Minibinder changes against a FeoA family protein

The binder covers a surface of the target, a FeoA family protein from Micrococcales, that is made of an exposed strand edge, a neighbouring helix and an adjoining stretch of strand and loop. Several arginines surround a hydrophobic patch there. All structures and binding effects described here are computed, and none is an experimental result.

Target sequence: MDLTGAPTRSLLRVVHLGVDGRAGLRLRELGLRPGAVVEVTHDARAQGRVVAVGAERFALDRHTCTRIAVEPA

Starting binder, 74 residues: SILKGYRFEYDPEDNTLWVYVKTKKGKKLKMRNPLYGNVVEIVDGEEVLDKLSPEEREKVINTIFKYVKLVEKQ

Co-folded model of the target and the binder:
């Protein structure tokens, strides 16, 4: 599944980060990389979702969320 | 809506838009958006998001993205 379909407040593991360029590099710097444990903390409907990785919190737009494959952790 | 207003501040040194959202009760949400992607980092005040509905979160994020596009046109 991807981050748009993932349940909120549930621990997930990143399977694949399909985000290229500088945005992809930044997400990896923030800790969002394959094997990382993440959580969707807030839903922002059509504009995307807020995710938590370690101490970092960031909002990702809906398109970006579709590019991030996750599984239950 | 519990939201009072927005303040935007562009930092040309790292090409980043800083965003400050204040609630009517004086609480602040501090965020940043480096202008190479649609990644909005929550720097401080995450608890404000807990008090917002999904619709209000959508409005906040949409407002940021609209302002990003305005800054990019310059």
């Amino acid at each position: 599944m991807d981050l748009t379909g993932a349940p909120t407040r549930s621990l997930l593991r990143v399977v694949h980060l399909g985000v290229d360029g500088r945005a992809g590099l930044r997400l990896r710097e923030l800790g969002l990389r394959p094997g990382a444990v993440v959580e969707v903390t807030h839903d922002a409907r059509a504009q995307g979702r807020v995710v938590a990785v370690g101490a970092e919190r960031f909002a990702l737009d809906r398109h970006t969320c579709t590019r991030i494959a996750v599984e239950p952790a | 809506s519990i939201l009072k207003g927005y303040r935007f501040e562009y930092d040309p040194e790292d090409n980043t838009l800083w965003v400050y959202v204040k609630t009517k009760k004086g609480k602040k949400l501090k965020m940043r958006n480096p202008l190479y992607g649609n990644v909005v980092e929550i720097v401080d005040g995450e608890e404000v998001l807990d008090k917002l509905s999904p619709e209000e979160r959508e409005k906040v994020i949409n407002t940021i993205f609209k302002y990003v596009k305005l800054v990019e046109k310059q």

The binder's fourth strand pairs with the target's strand edge, Val40 with target Ala59 and Ile42 with target Arg57. The loop before it lies against the target helix, while the binder's two helices cover the region from target His42 to Gln47. Every change is made in the binder, and each mutant is compared with the template, the best design so far.

The first mutant changes Arg57 to Glu and Asn62 to Asp in the second helix, and computed binding goes down sharply. Glu57 still touches target His42 but lacks the arginine's contact with target Ala44 and its hydrogen bond to the backbone of target Asp43. Asp62 stays against target Gln47 without the former hydrogen bond. A carboxylate cannot donate to a backbone carbonyl, which may explain part of the loss.

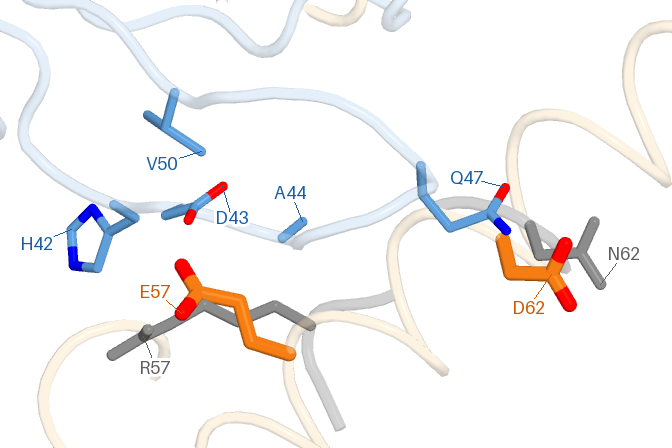
Arg57 to Glu and Asn62 to Asp, with old side chains gray, new ones orange, and target His42, Asp43, Ala44 and Gln47 blue. Each close-up shows one of several predicted models, with close polar atoms joined by dashes; some don't hold up in repeat predictions, and the text doesn't count them.

With Ile42 to Glu and Arg57 to Met, predicted affinity falls steeply. Glu42 keeps the strand pairing but no longer packs against target Arg57. Met57 reaches target Val50, yet cannot hydrogen-bond to the backbone of target Asp43. The new nonpolar contact apparently does not make up for these losses.

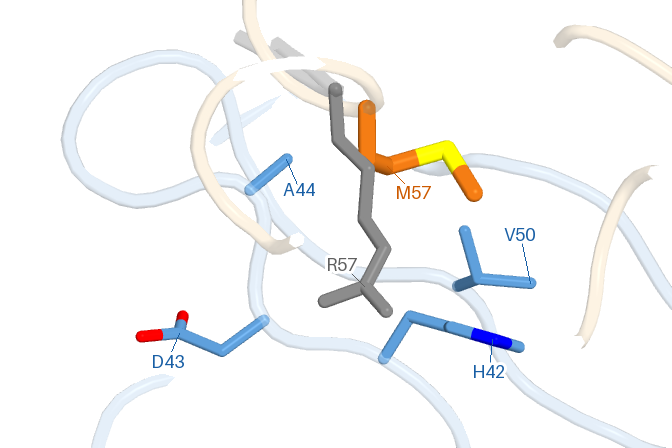
Arg57 to Met beside target His42, Asp43, Ala44 and Val50.

Changing Asn38 to Arg and Glu58 to Ile is predicted to be very harmful. In the template, Asn38 hydrogen-bonds to target Asp61, and Glu58 forms a salt bridge with target Arg45 and a hydrogen bond to the backbone of target Ala46. Isoleucine can make neither bond, although the mutant cannot be placed reliably enough to read its contacts.

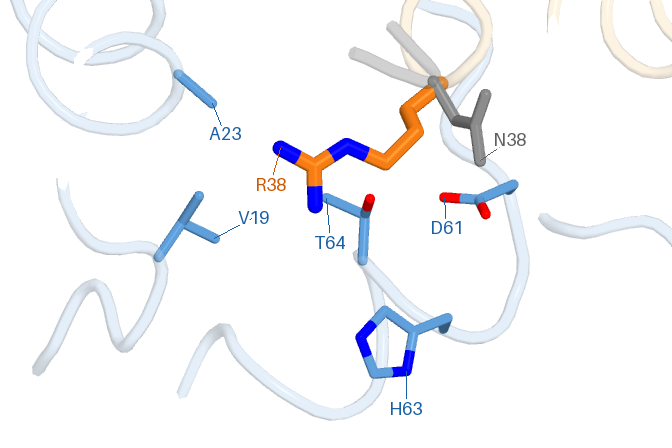
Asn38 to Arg with target Asp61, His63 and Thr64.

A mutant with Arg32 to Trp and Asp50 to Gln is predicted to bind far worse. It removes a positive charge near target Arg26, but also the first-helix carboxylate that pairs with target Arg9 and hydrogen-bonds to target His42. The modelled complex is too uncertain to separate the cost of that loss from the effect of a bulky tryptophan.

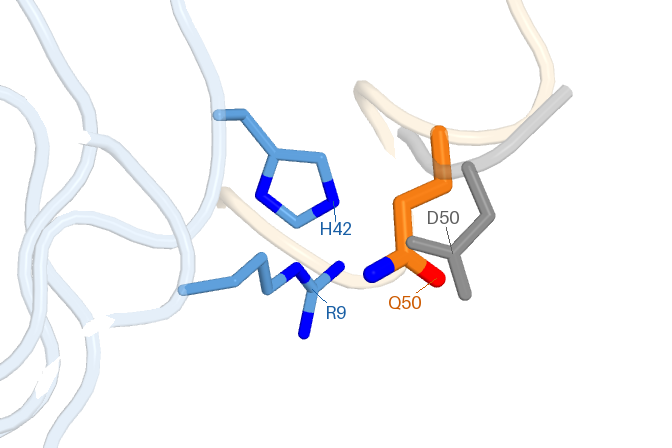
Asp50 to Gln, overlaid on the template's pose, with target Arg9 and His42.

Glu41 to Asp, Glu58 to Lys and Asn62 to Asp together send computed binding far down. The shorter Asp41 keeps the salt bridge to target Arg26 but loses target Leu30. Lys58 puts a positive charge where glutamate paired with target Arg45, and the hydrogen bonds to target Asp43, Ala46 and Gln47 disappear. The charge reversal is a plausible cause, though it is not tested alone.

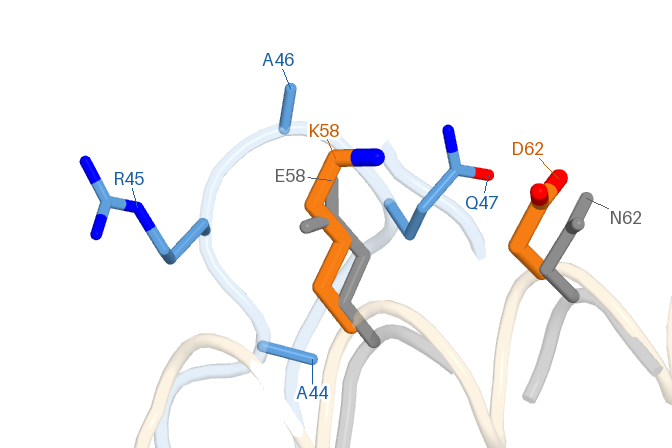
Glu58 to Lys and Asn62 to Asp beside target Arg45, Ala46 and Gln47.

For Gly37 to Phe with Asp50 to Tyr, the fall in predicted affinity is large. Gly37 only grazes target Ala23, and its loop may need glycine's flexibility or small size. Tyr50 gives up the charge that paired with target Arg9. No dependable arrangement emerges to check either explanation.

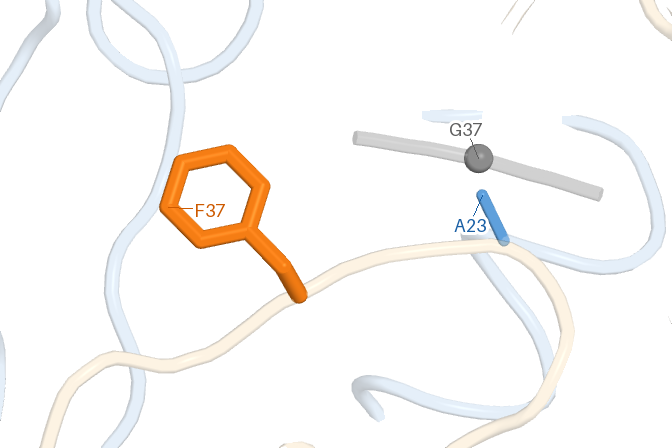
Gly37 to Phe, overlaid on the template's pose, near target Ala23.

The combination of Asn38 to Met, Pro54 to Ala and Glu55 to Lys is predicted to be strongly harmful. Met38 holds target Asp61 only through the backbone. At the start of the second helix, positions 54 and 55 both let go of target Arg45, ending a salt bridge. The binder shifts, and its Glu41 loses target Arg26, suggesting that the disturbance spreads across the interface.

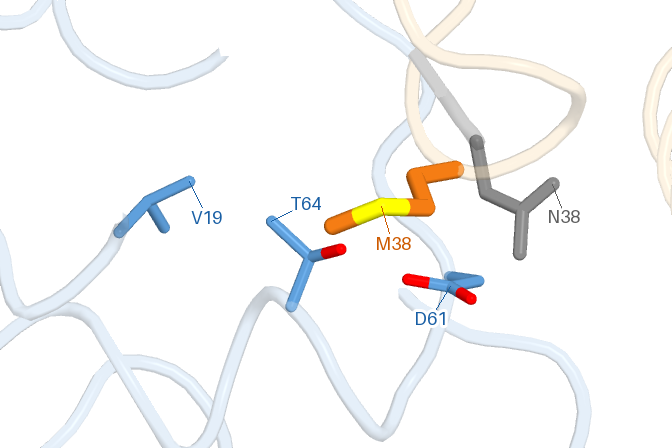
Asn38 to Met with target Val19, Asp61 and Thr64.

Tyr36 to Asp with Val60 to Leu is predicted to be harmless, leaving binding about level. The loop tyrosine rests on target Arg22, Ala23 and Arg26, whereas aspartate keeps only target Arg22 and adds a salt bridge to it. That may offset the lost packing and the loosening of binder Asn38 from target Asp61. Position 60 has no lasting target contact in either form. Neither change is kept.

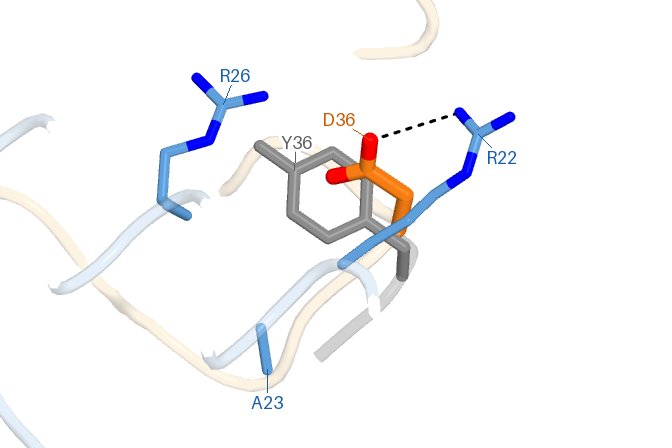
Tyr36 to Asp beside target Arg22, Ala23 and Arg26.

With Val39 to Ile and Asn62 to Asp, predicted affinity rises. Val39, on the pairing strand, sits against target Leu27, Phe58 and Leu60. Isoleucine keeps these contacts and reaches target Ala23 and Arg26 too, while retaining the branched shape that suits a strand. Asp62 here preserves the hydrogen bond to target Gln47. Fuller packing is a likely explanation, although the isoleucine is not tested alone. Both changes enter the template.

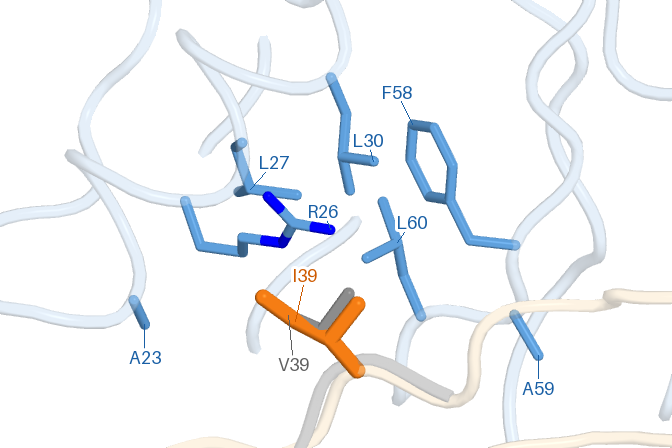
Val39 to Ile among target Ala23, Arg26, Leu27, Phe58 and Leu60.

Computed binding goes down greatly with Ile42 to Glu and Glu46 to Asp. Both original residues lie against target Arg57, and Glu46, in the first helix, forms a salt bridge with it. The mutant's placement is unreliable, but Glu42 has now appeared in two unfavorable mutants, suggesting that this position needs nonpolar packing despite the nearby positive charge.

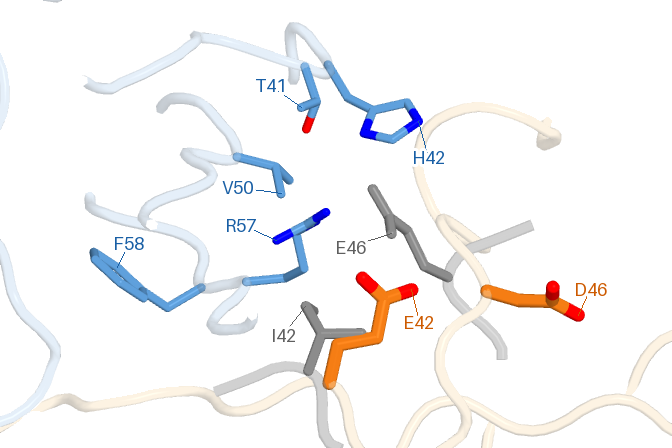
Ile42 to Glu and Glu46 to Asp, overlaid on the template's pose, with target His42, Val50 and Arg57.

The mutant carrying Asp50 to Pro and Glu58 to Asp is predicted to bind much worse. Proline loses target Arg9 and His42 and may distort the first helix. In the shifted complex, Asp58 merely brushes target His42, leaving the stretch from target Ala44 to Gln47. Charge alone may be insufficient without glutamate's reach, though the proline could also cause the displacement.

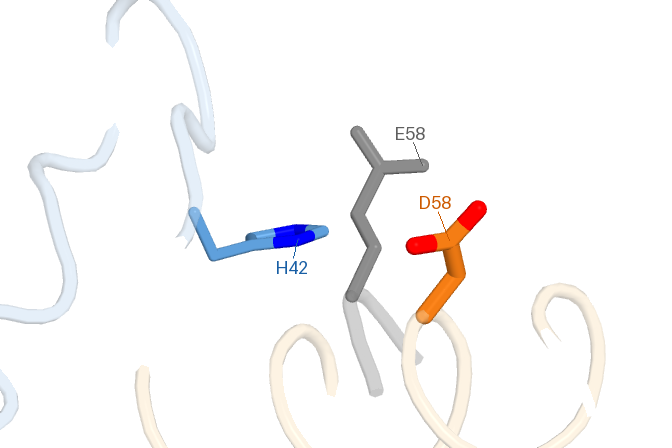
Glu58 to Asp near target His42, with the template overlaid on the mutant's pose.

Ile39 to Met, Leu49 to Gln and Pro54 to Trp bring a large fall in predicted affinity. A flexible chain replaces the branched one in the hydrophobic patch, a polar amide replaces the leucine against target His42 and Val50, and a large ring replaces the proline beside target Arg45. Any of these could matter, and there is no trustworthy structure to distinguish them.

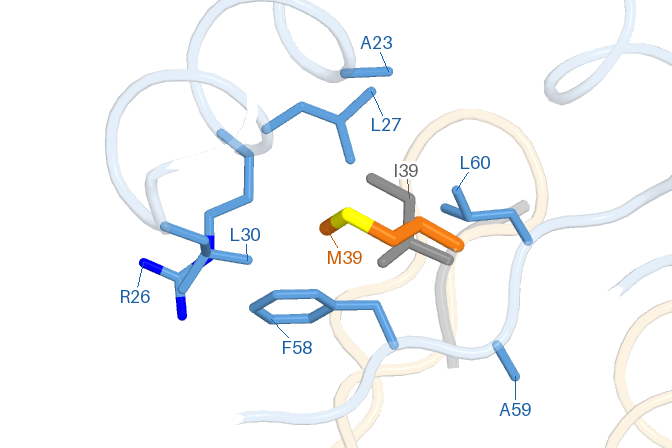
Ile39 to Met with target Leu27, Leu30, Phe58 and Leu60.

Changing Ile39 to Asn and Glu41 to Asp is predicted to be very harmful. Asn39 leaves most of the hydrophobic patch and hydrogen-bonds to target Thr64 and the backbone of target Asp61. Asp41 loses target Arg26 and lies near the like charge of target Glu56. As the binder shifts, its Glu46 also loses the salt bridge to target Arg57. The new polar bonds seem a poor exchange.

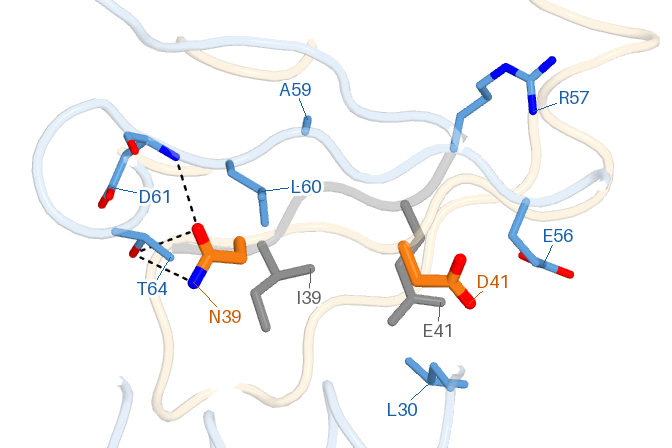
Ile39 to Asn and Glu41 to Asp with target Leu30, Glu56, Asp61 and Thr64.

After Arg32 to Leu, Tyr36 to Glu and Glu58 to Leu, computed binding goes down heavily. The binder docks in a different way, with Leu32 pairing with target Ala59, formerly the partner of binder Val40. Neither Glu36 nor Leu58 keeps a steady contact. Removing anchors on both sides of the strand may allow this rearrangement.

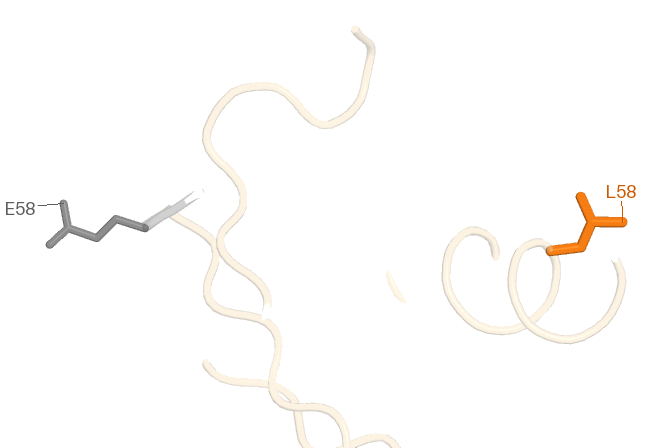
Glu58 to Leu, with the template overlaid on the mutant's pose.

Predicted affinity falls sharply for Glu41 to Tyr with Glu46 to Met. Tyr41 lies against target Leu30 and Phe58 and hydrogen-bonds to target Glu56, while Met46 scarcely reaches target Ala55. The salt bridges to target Arg26 and Arg57 are gone and the binder moves, so these acids may help hold it in position.

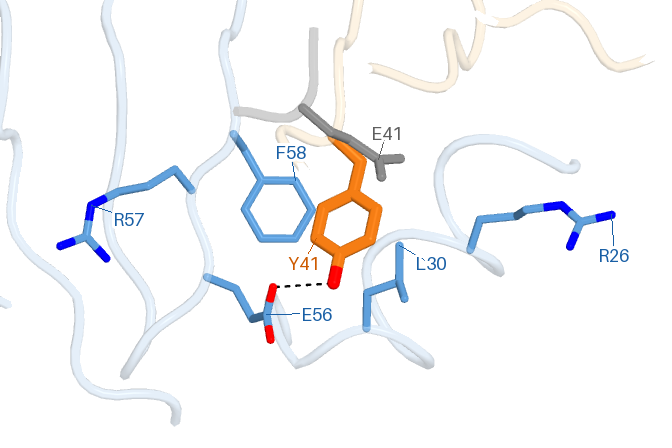
Glu41 to Tyr with target Arg26, Leu30, Glu56 and Phe58.

A mutant with Pro54 to Asn and Ile61 to Glu is predicted to bind far worse. Local contacts explain little: Asn54 keeps target Arg45 and adds target Asp43, and Glu61 still touches target Gln47. However, binder Arg57 and Asp62 lose their hydrogen bonds to the target. A partly buried charge at 61, or the loss of proline at the helix start, may unsettle the second helix.

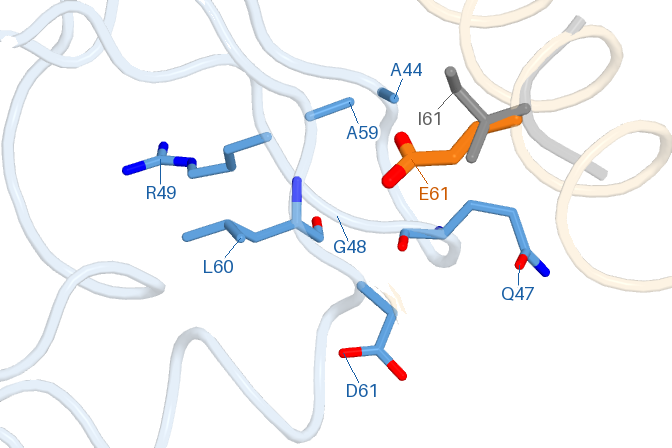
Ile61 to Glu with target Ala44, Gln47, Ala59 and Asp61.

With Lys22 to Glu, Pro34 to Lys and Tyr36 to Asp, computed binding goes up. Asp36 lies against target Arg22 and Arg26, which suit an acid, and gains a backbone hydrogen bond to target Ala23. Binder Ile42 now also reaches target Val50. Unlike the proline, Lys34 touches target Arg26, despite their like charges, while position 22 has no steady target contact before or after. Asp36 was earlier part of a neutral mutant, so it cannot simply take the credit. All three changes enter the template.

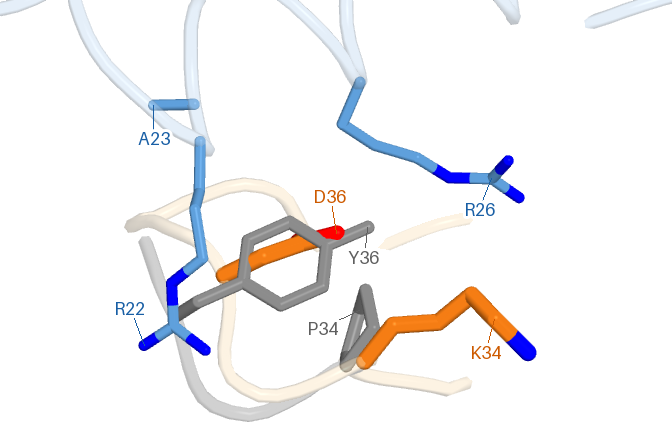
Tyr36 to Asp and Pro34 to Lys beside target Arg22, Ala23 and Arg26.

Asp50 to Glu, Glu58 to Leu and Phe65 to Lys are together predicted to be very harmful. They lengthen the acid that meets target Arg9, remove an acid that meets target Arg45, and replace the ring resting on target Asp61. The new contacts cannot be determined with confidence, but the result matches every other mutant lacking Glu58.

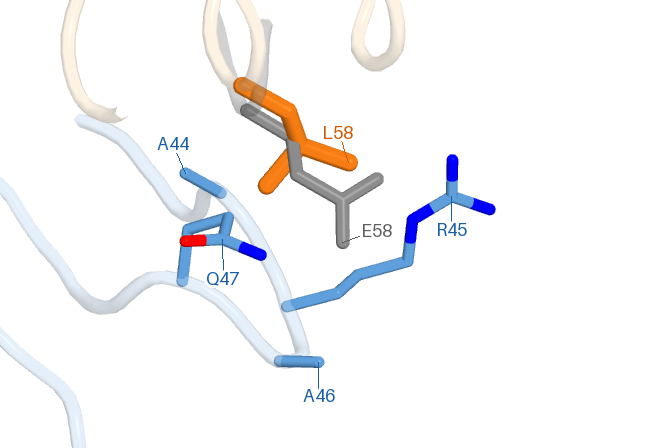
Glu58 to Leu with target Ala44, Arg45, Ala46 and Gln47.

The best design carries Lys22 to Glu, Pro34 to Lys, Tyr36 to Asp, Val39 to Ile and Asn62 to Asp. It is predicted to bind far better than the starting binder, and its interface is modelled with confidence.

Final sequence: SILKGYRFEYDPEDNTLWVYVETKKGKKLKMRNKLDGNIVEIVDGEEVLDKLSPEEREKVIDTIFKYVKLVEKQ

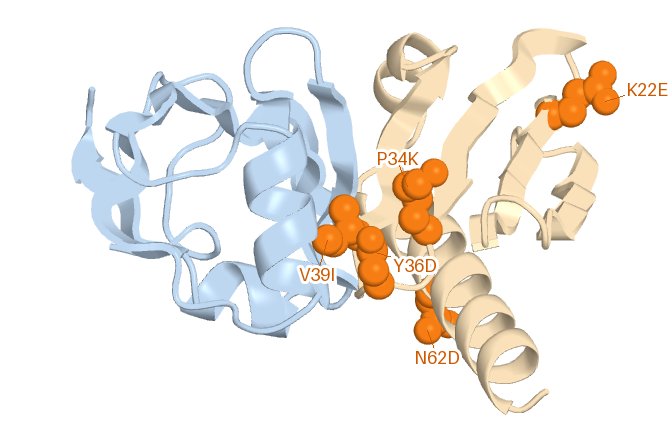
The final complex, with the target pale blue, the binder pale orange and the changed side chains as orange spheres.

Against this target, the predictions favor a binder strand that pairs with the target's edge through the backbones of positions 38, 40 and 42. Branched hydrophobic side chains suit it, with Ile39 on target Leu27, Phe58 and Leu60, and Ile42 on target Val50 and Arg57. Around this core they favor acids facing arginines: binder Glu41 with target Arg26, Glu46 with target Arg57, Asp50 with target Arg9, and Glu55 and Glu58 with target Arg45. They also favor nonpolar residues at binder positions 49 and 61, and an arginine at 57 to bond with the target backbone. Binder position 36 accepts Tyr or Asp, and 62 accepts Asn or Asp.

The predictions argue against polar replacements at binder positions 39, 42, 49 and 61, and against removing, reversing or resizing the salt-bridging acids, most consistently Asp50 and Glu58. Because every mutant combines changes, these preferences for single positions remain inferences.